# Fitting a helical minibinder to an NlpC/P60 protein

This site poses a problem of mixed chemistry. The target, an NlpC/P60 family protein from Flavobacterium, presents loops in which tyrosine rings lie among hydroxyls, backbone amides and charges of both signs. A binder has to cover the rings while compensating any polar group that it cuts off from water.

Target sequence: MKNLVVLLFLTLLFTACKSTSPVVSSKKEKVSHSENRKTERIAEQLIDVATKNVGIKYKYGGTTKTGFDCSGLMYAVFNSENITIPRSSLEQSKLGTVINQKKEKVRKGDLIFFKTDNSKKINHVGIIIEVNDDDIIFIHSSTSKGVIISSTKQSYYKNTFAQINRIL

Starting binder, 63 residues: MDERFQDFLAQVKGEFRADLKDGYSLEEMQGEFLNLADSMKKSLTPAQYEEFLAAIREVAAEQ

Predicted complex (target, then binder):
């Protein structure tokens, strides 16, 4: 009985040491790879939720399937994944990191922001679902068309573009 | 002085102008925005509702 308990303790310590010793470098790489996969999964889940809302009408102040405004859609989409973001597009534009496209690639799940009607501040937002060589595809709640998919090839969104932020 | 409502009005005017430049009819798009205003009437103050109607009229008058 004493020898069985000592063997069990030594076996547990041996497996813990093995996991610690050879895994130190693998642990760093595994953690980095695991975090990249997790971030990518969350982005895909956010996009899936946003896509399921396509066709829902615009509603000023809306955050539910009865209607969304632009930042209300982002608020609801992120909240579905237990991520709380500010309610307004301006405050949402202050989250995370502003992407410098000359230095870093835009990716799915980034937020795209606009200044409409000669506004000096950000007043519109969408979530990026696809990045091509010559355009960015995003989901947003349009006042005239509700929740739709749009492209930066459209002159209106090209001309009103302000910035892209990475939240994840 | 509701900044969120002013941001909304800027979105309406910008999108209305963009729709007209893209060849949508004035009658159709003005109708869509008037329908949106009507659907929101109970959730807006009377002053906000009148501001919304004024924003729709502003874009329509530019034609």
């Amino acid at each position: 009985m004493k020898n069985l308990v000592v063997l069990l303790f030594l076996t547990l310590l041996f497996t813990a040491c093995k996991s610690t010793s050879p895994v130190v470098s693998s642990k760093k790489e595994k953690v980095s790879h695991s975090e990249n996969r997790k971030t990518e999964r969350i982005a895909e889940q956010l996009i899936d939720v946003a896509t399921k809302n396509v066709g829902i009408k615009y509603k000023y102040g809306g955050t539910t399937k009865t209607g969304f405004d632009c930042s209300g859609l982002m608020y609801a989409v992120f909240n579905s994944e237990n991520i709380t973001i500010p309610r307004s597009s301006l405050e949402q534009s202050k989250l995370g990191t502003v992407i410098n496209q000359k230095k870093e690639k835009v990716r799915k799940g980034d937020l795209i922001f606009f200044k409409t009607d000669n506004s000096k501040k950000i007043n519109h937002v969408g979530i990026i679902i696809e990045v091509n060589d010559d355009d960015i595809i995003f989901i947003h709640s349009s006042t005239s068309k509700g929740v739709i998919i749009s492209s930066t090839k459209q002159s209106y969104y090209k001309n009103t573009f302000a910035q892209i932020n990475r939240i994840l | 002085m509701d900044e969120r409502f002013q941001d909304f009005l800027a979105q309406v005017k910008g999108e209305f102008r963009a729709d007209l430049k893209d060849g949508y009819s004035l009658e159709e798009m003005q109708g869509e925005f008037l329908n949106l205003a009507d659907s929101m009437k109970k959730s807006l103050t009377p002053a906000q509702y009148e501001e919304f109607l004024a924003a729709i009229r502003e874009v329509a008058a530019e034609q």

All structures and binding effects here come from computation, not experiment. Each candidate is built on and compared with the template, the best design so far, and every swap is in the binder.

## The edges of the interface

My guess from the models is that M40Q + S43D strengthens binding. On binder helix 2, M40 rests against target Y60, whereas Q40 hydrogen-bonds to the backbone of target Y58 and Y60 and lies against K59. Binder S43 has no lasting contact, while D43 grazes that lysine. The amide or the added charge could be helping, and both go into the new template.

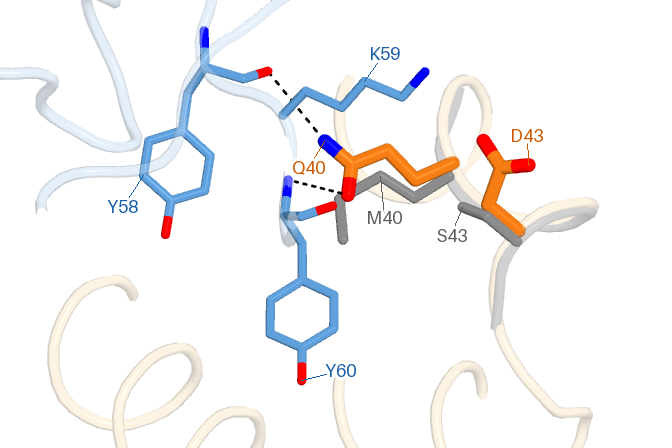
M40Q + S43D beside target Y58, K59 and Y60, with old side chains gray, new ones orange and target residues blue. The close-ups each come from a single predicted structure, whose polar contacts are dashed; a bond that most other predictions lack is treated as absent in the text.

For E3Q + A10S, the predicted effect is affinity-neutral. On binder helix 1, Q3 gives up the salt bridge to target K121, while S10 settles against target D117, which alanine only brushed. Either the bridge matters little or the changes offset each other. The template stays.

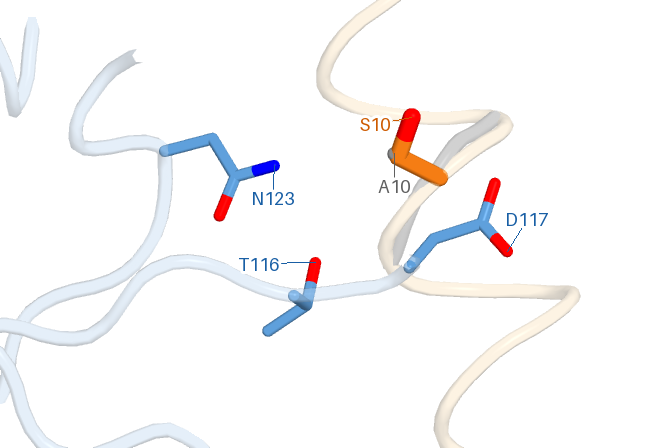
A10S near target T116, D117 and N123.

## Helix 1 across the target's loops

Once A10Y + E15Y is in place, the binder is predicted to hold the target far more loosely. Binder E15 normally nestles against target S142, T143 and Y156, hydrogen-bonding to T143 and to the backbone of T143 and S144. Tyrosine may be too bulky for that niche, but the candidate cannot be placed reliably, so there are no new contacts to interpret.

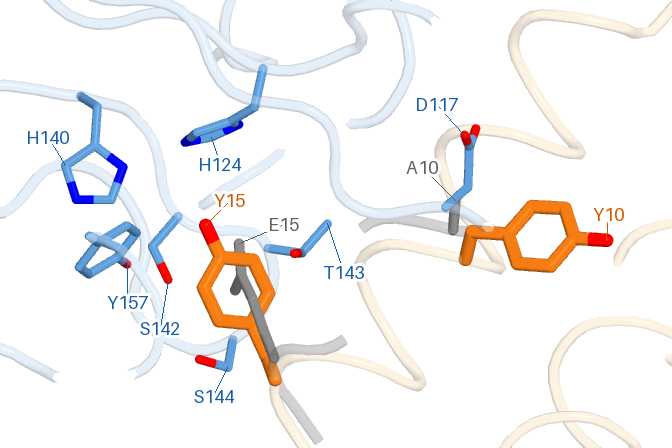
A10Y + E15Y with target D117, H124 and S142 through S144.

It would seem that F8I + F33Y leaves predicted affinity lower. Binder F8 spans target Y58, Y60 and T143; isoleucine keeps the tyrosines but trades T143 for D69. On helix 2, binder Y33 gains a hydrogen bond to target S144 and also leaves T143, while binder E15 and D19 lose bonds to S144. The new hydroxyl may disturb a network that was already satisfied.

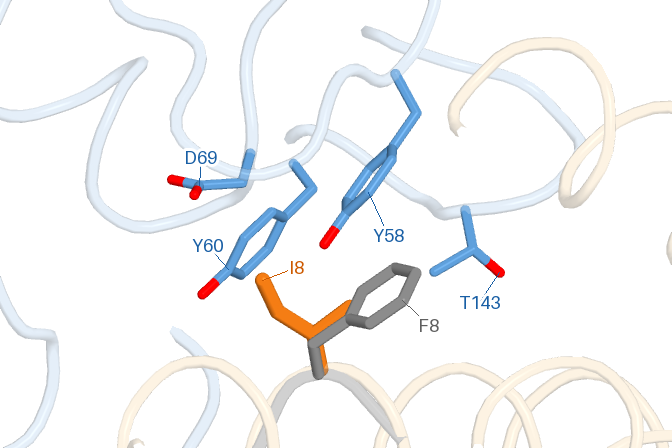
F8I among target Y58, Y60, D69 and T143.

I expect F8M + Q40M to leave binding about unchanged. Binder M8 still covers target Y58 and Y60, though not T143, and M40 replaces glutamine's hydrogen bonds with packing against target K59 and Y60. Methionine thus looks tolerable at 8, and Q40 is apparently not indispensable. Neither swap is kept.

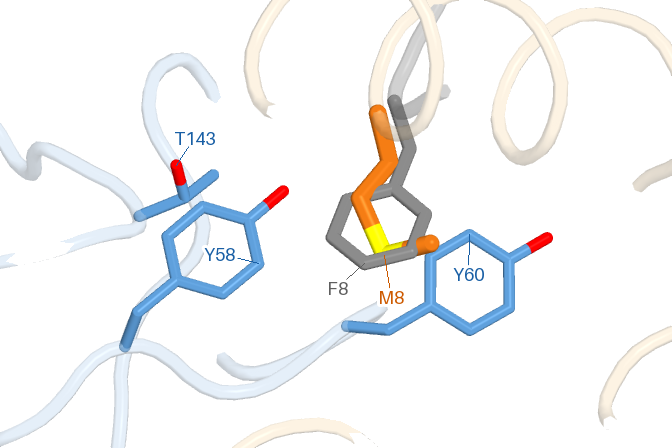
F8M beside target Y58, Y60 and T143.

E15N, on its own, is computed to be affinity-reducing. Asparagine hydrogen-bonds to target S142 and T143, but loses glutamate's packing and its bonds to the loop backbone. I infer that this loop wants the reach of glutamate, and perhaps its charge, since a carboxylate is an excellent acceptor for backbone NH groups.

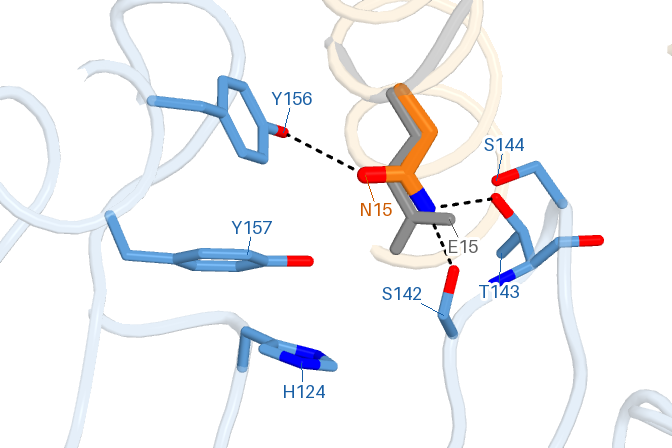
E15N with target S142, T143, S144 and Y156.

With E15N + D19F, the modelled binder holds on far more loosely. Binder N15 again misses the loop backbone, and F19 merely leans on target S144 and K145, where aspartate made a hydrogen bond and a salt bridge. The drop exceeds that for E15N alone, which suggests that the polar contacts of D19 matter, at least in this background.

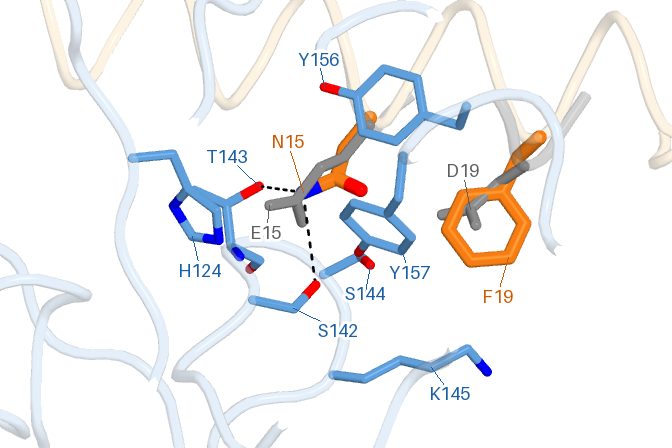
E15N + D19F along target S142 through K145.

## The N-terminus and the middle of helix 1

M1S appears to leave predicted affinity higher. Binder M1 has no stable partner, and serine only skims target Y60. Elsewhere, binder Q11 loses its packing on target H124 and binder Q40 its bond to target Y58, so the contacts do not explain the gain. S1 joins the template.

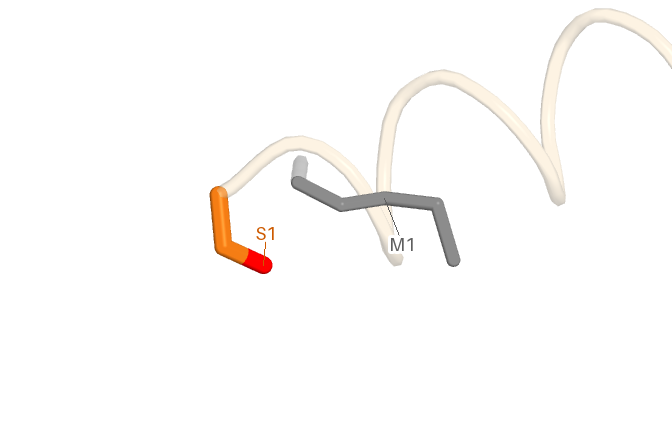
M1S, with the old binder laid onto the new pose and no target residue near enough to draw.

My prediction is that F8Q + A10R weakens binding. Binder Q8 still meets target Y58 and Y60 but leaves T143, while R10 adds target S119 to the existing D117 contact. Binder F5 also stops packing on Y60. A polar amide may cover those rings poorly, though the arginine could share the blame.

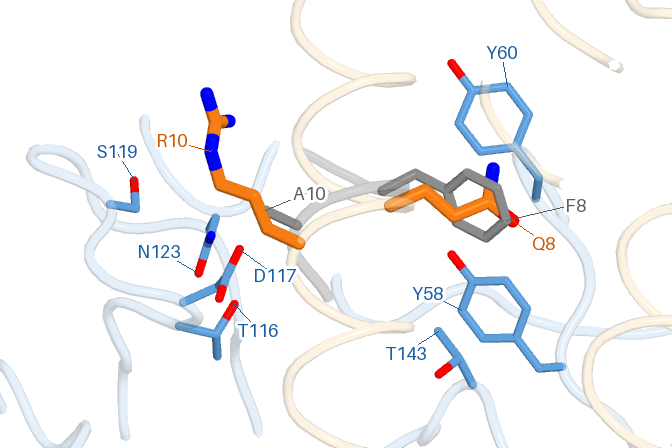
F8Q + A10R with target Y58, Y60, D117 and S119.

For A10H + G14W, the computed verdict is strongly affinity-reducing. Binder H10 touches target D117, as alanine did. Binder G14 hardly reaches the target, whereas tryptophan spreads over its T116, D117, Y156, Y157 and T160, and the backbone of binder E15 loses its bond to Y156. Despite the added contact, the bulk may keep the helix from seating well.

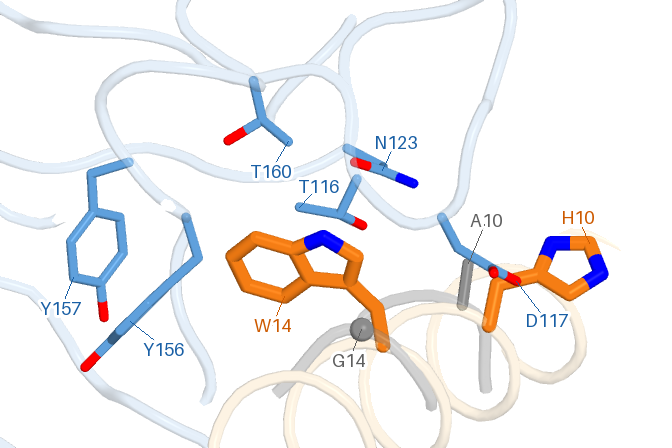
A10H + G14W near target T116, D117, Y156, Y157 and T160.

## The connecting loop and helix 2

Once Y24D is introduced, the binder is expected to bind much as before. In the loop between the binder's helices, tyrosine lies against target K145, and aspartate forms a salt bridge with it instead. The cost of stripping water from the charges may cancel their attraction. The template keeps Y24.

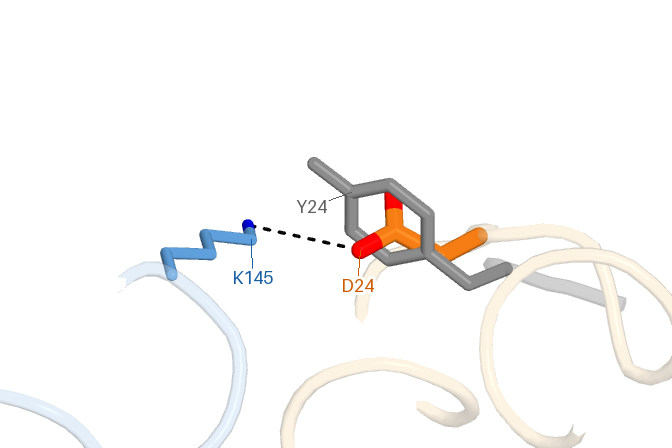
Y24D beside target K145.

It would seem that A10G + L36V lowers modelled affinity. Both swaps trim side chains: binder G10 no longer sits firmly on target D117, and V36 gives up leucine's contact with target Y58, only grazing T143 and S144. Lost packing is a plausible cause, as is the poorer helix propensity of both replacements.

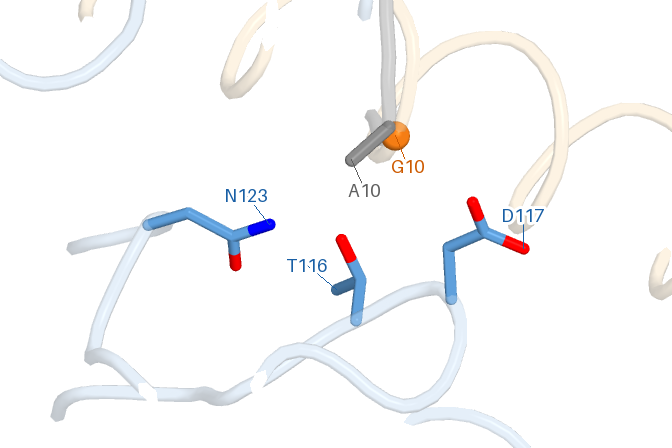
A10G near target T116, D117 and N123.

## The serine-threonine loop and the tyrosine patch

My reading of the prediction is that E15M greatly weakens binding. Methionine has roughly glutamate's length but cannot reproduce its hydrogen bonds to target T143 and S144, and no dependable binding geometry emerges. Together with the asparagine result, this suggests that the position needs both reach and strong acceptors.

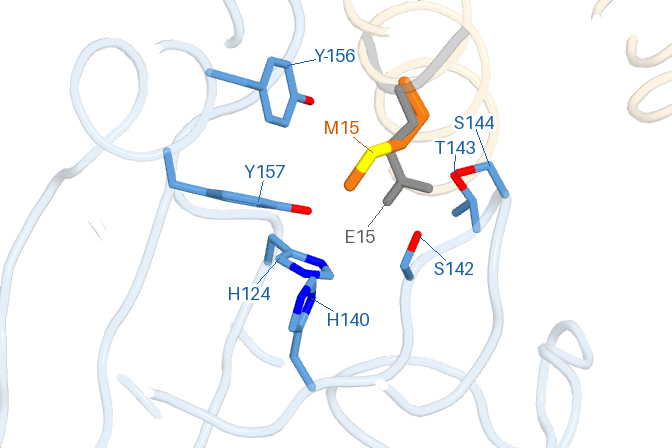
E15M with target H124, S142, T143, S144 and Y156.

F5L + F8M comes out as affinity-enhancing in the models. Binder L5 preserves the packing and backbone bond to target Y60, and M8 keeps both target tyrosines while releasing T143. Other contacts rearrange: the backbone of binder A10 bonds to target T116, binder Q11 packs on target H124 instead of bonding to it, and binder R4 meets target G61 but loses its D69 salt bridge. Slimmer hydrophobes may let the helix settle better, although neither swap is tested alone. Both enter the template.

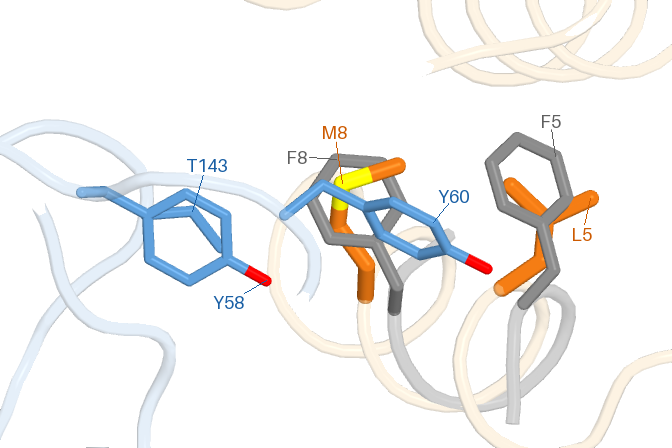
F5L + F8M with target Y58, Y60 and T143.

With Q11M + E15F installed, the binder is predicted to bind far more loosely. The swaps remove the groups that hydrogen-bond to the backbone of target N123 and to the S142 to S144 loop, and the resulting pose is too uncertain to read. This fits a need for glutamate at 15, but says little about position 11 itself.

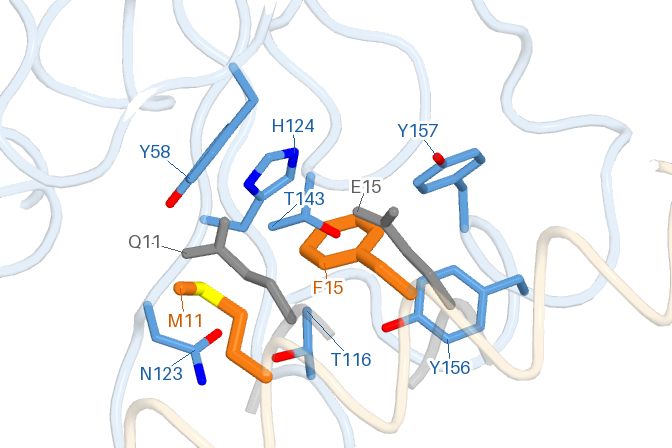
Q11M + E15F with target N123, H124, T143 and Y156.

A10V + D43L seems to leave computed affinity lower. Binder V10 still touches target D117 but loses its backbone bond to T116. Binder L43 lies against target K59 and Y60, which aspartate only brushed, yet removes a negative charge near the lysine. That loss, or a beta-branched residue in the helix, could be responsible.

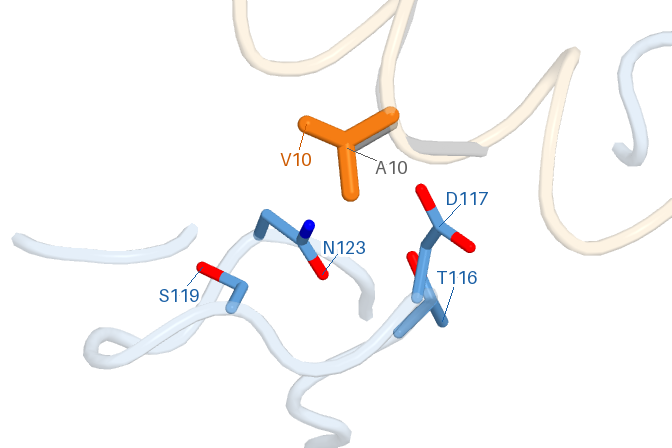
A10V near target T116, D117, S119 and N123.

## The interface as a whole

The best design carries M1S + F5L + F8M + M40Q + S43D. It is predicted to bind far better than the start, and its interface is modelled with confidence.

Final binder: SDERLQDMLAQVKGEFRADLKDGYSLEEMQGEFLNLADSQKKDLTPAQYEEFLAAIREVAAEQ

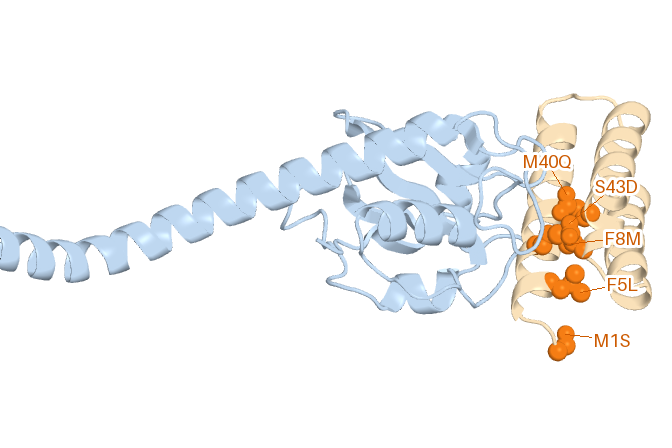
The whole final complex, with the target pale blue, the binder pale orange and side chains that differ from the start as orange spheres.

Above all, the predictions favor glutamate at binder position 15, hydrogen-bonded into the target's S142 to S144 loop, supported by aspartate at 19 facing target K145. Over target Y58 and Y60 they favor hydrophobes, with leucine at 5 and methionine at 8 the best pairing tried. Binder Q40 and D43 help as a pair beside target K59, and serine at 1 helps for no evident reason. The best model also keeps binder Q11 on the backbone of target N123, binder K13 and R17 paired with target D117, and binder F33 and L36 against target S144 and T143, though none of these is tested alone.

The predictions disfavor shortening binder E15 or making E15 or D19 hydrophobic. On the weaker evidence of paired swaps, they also favor keeping A10 and G14 as they are and avoiding a polar or beta-branched residue at 8.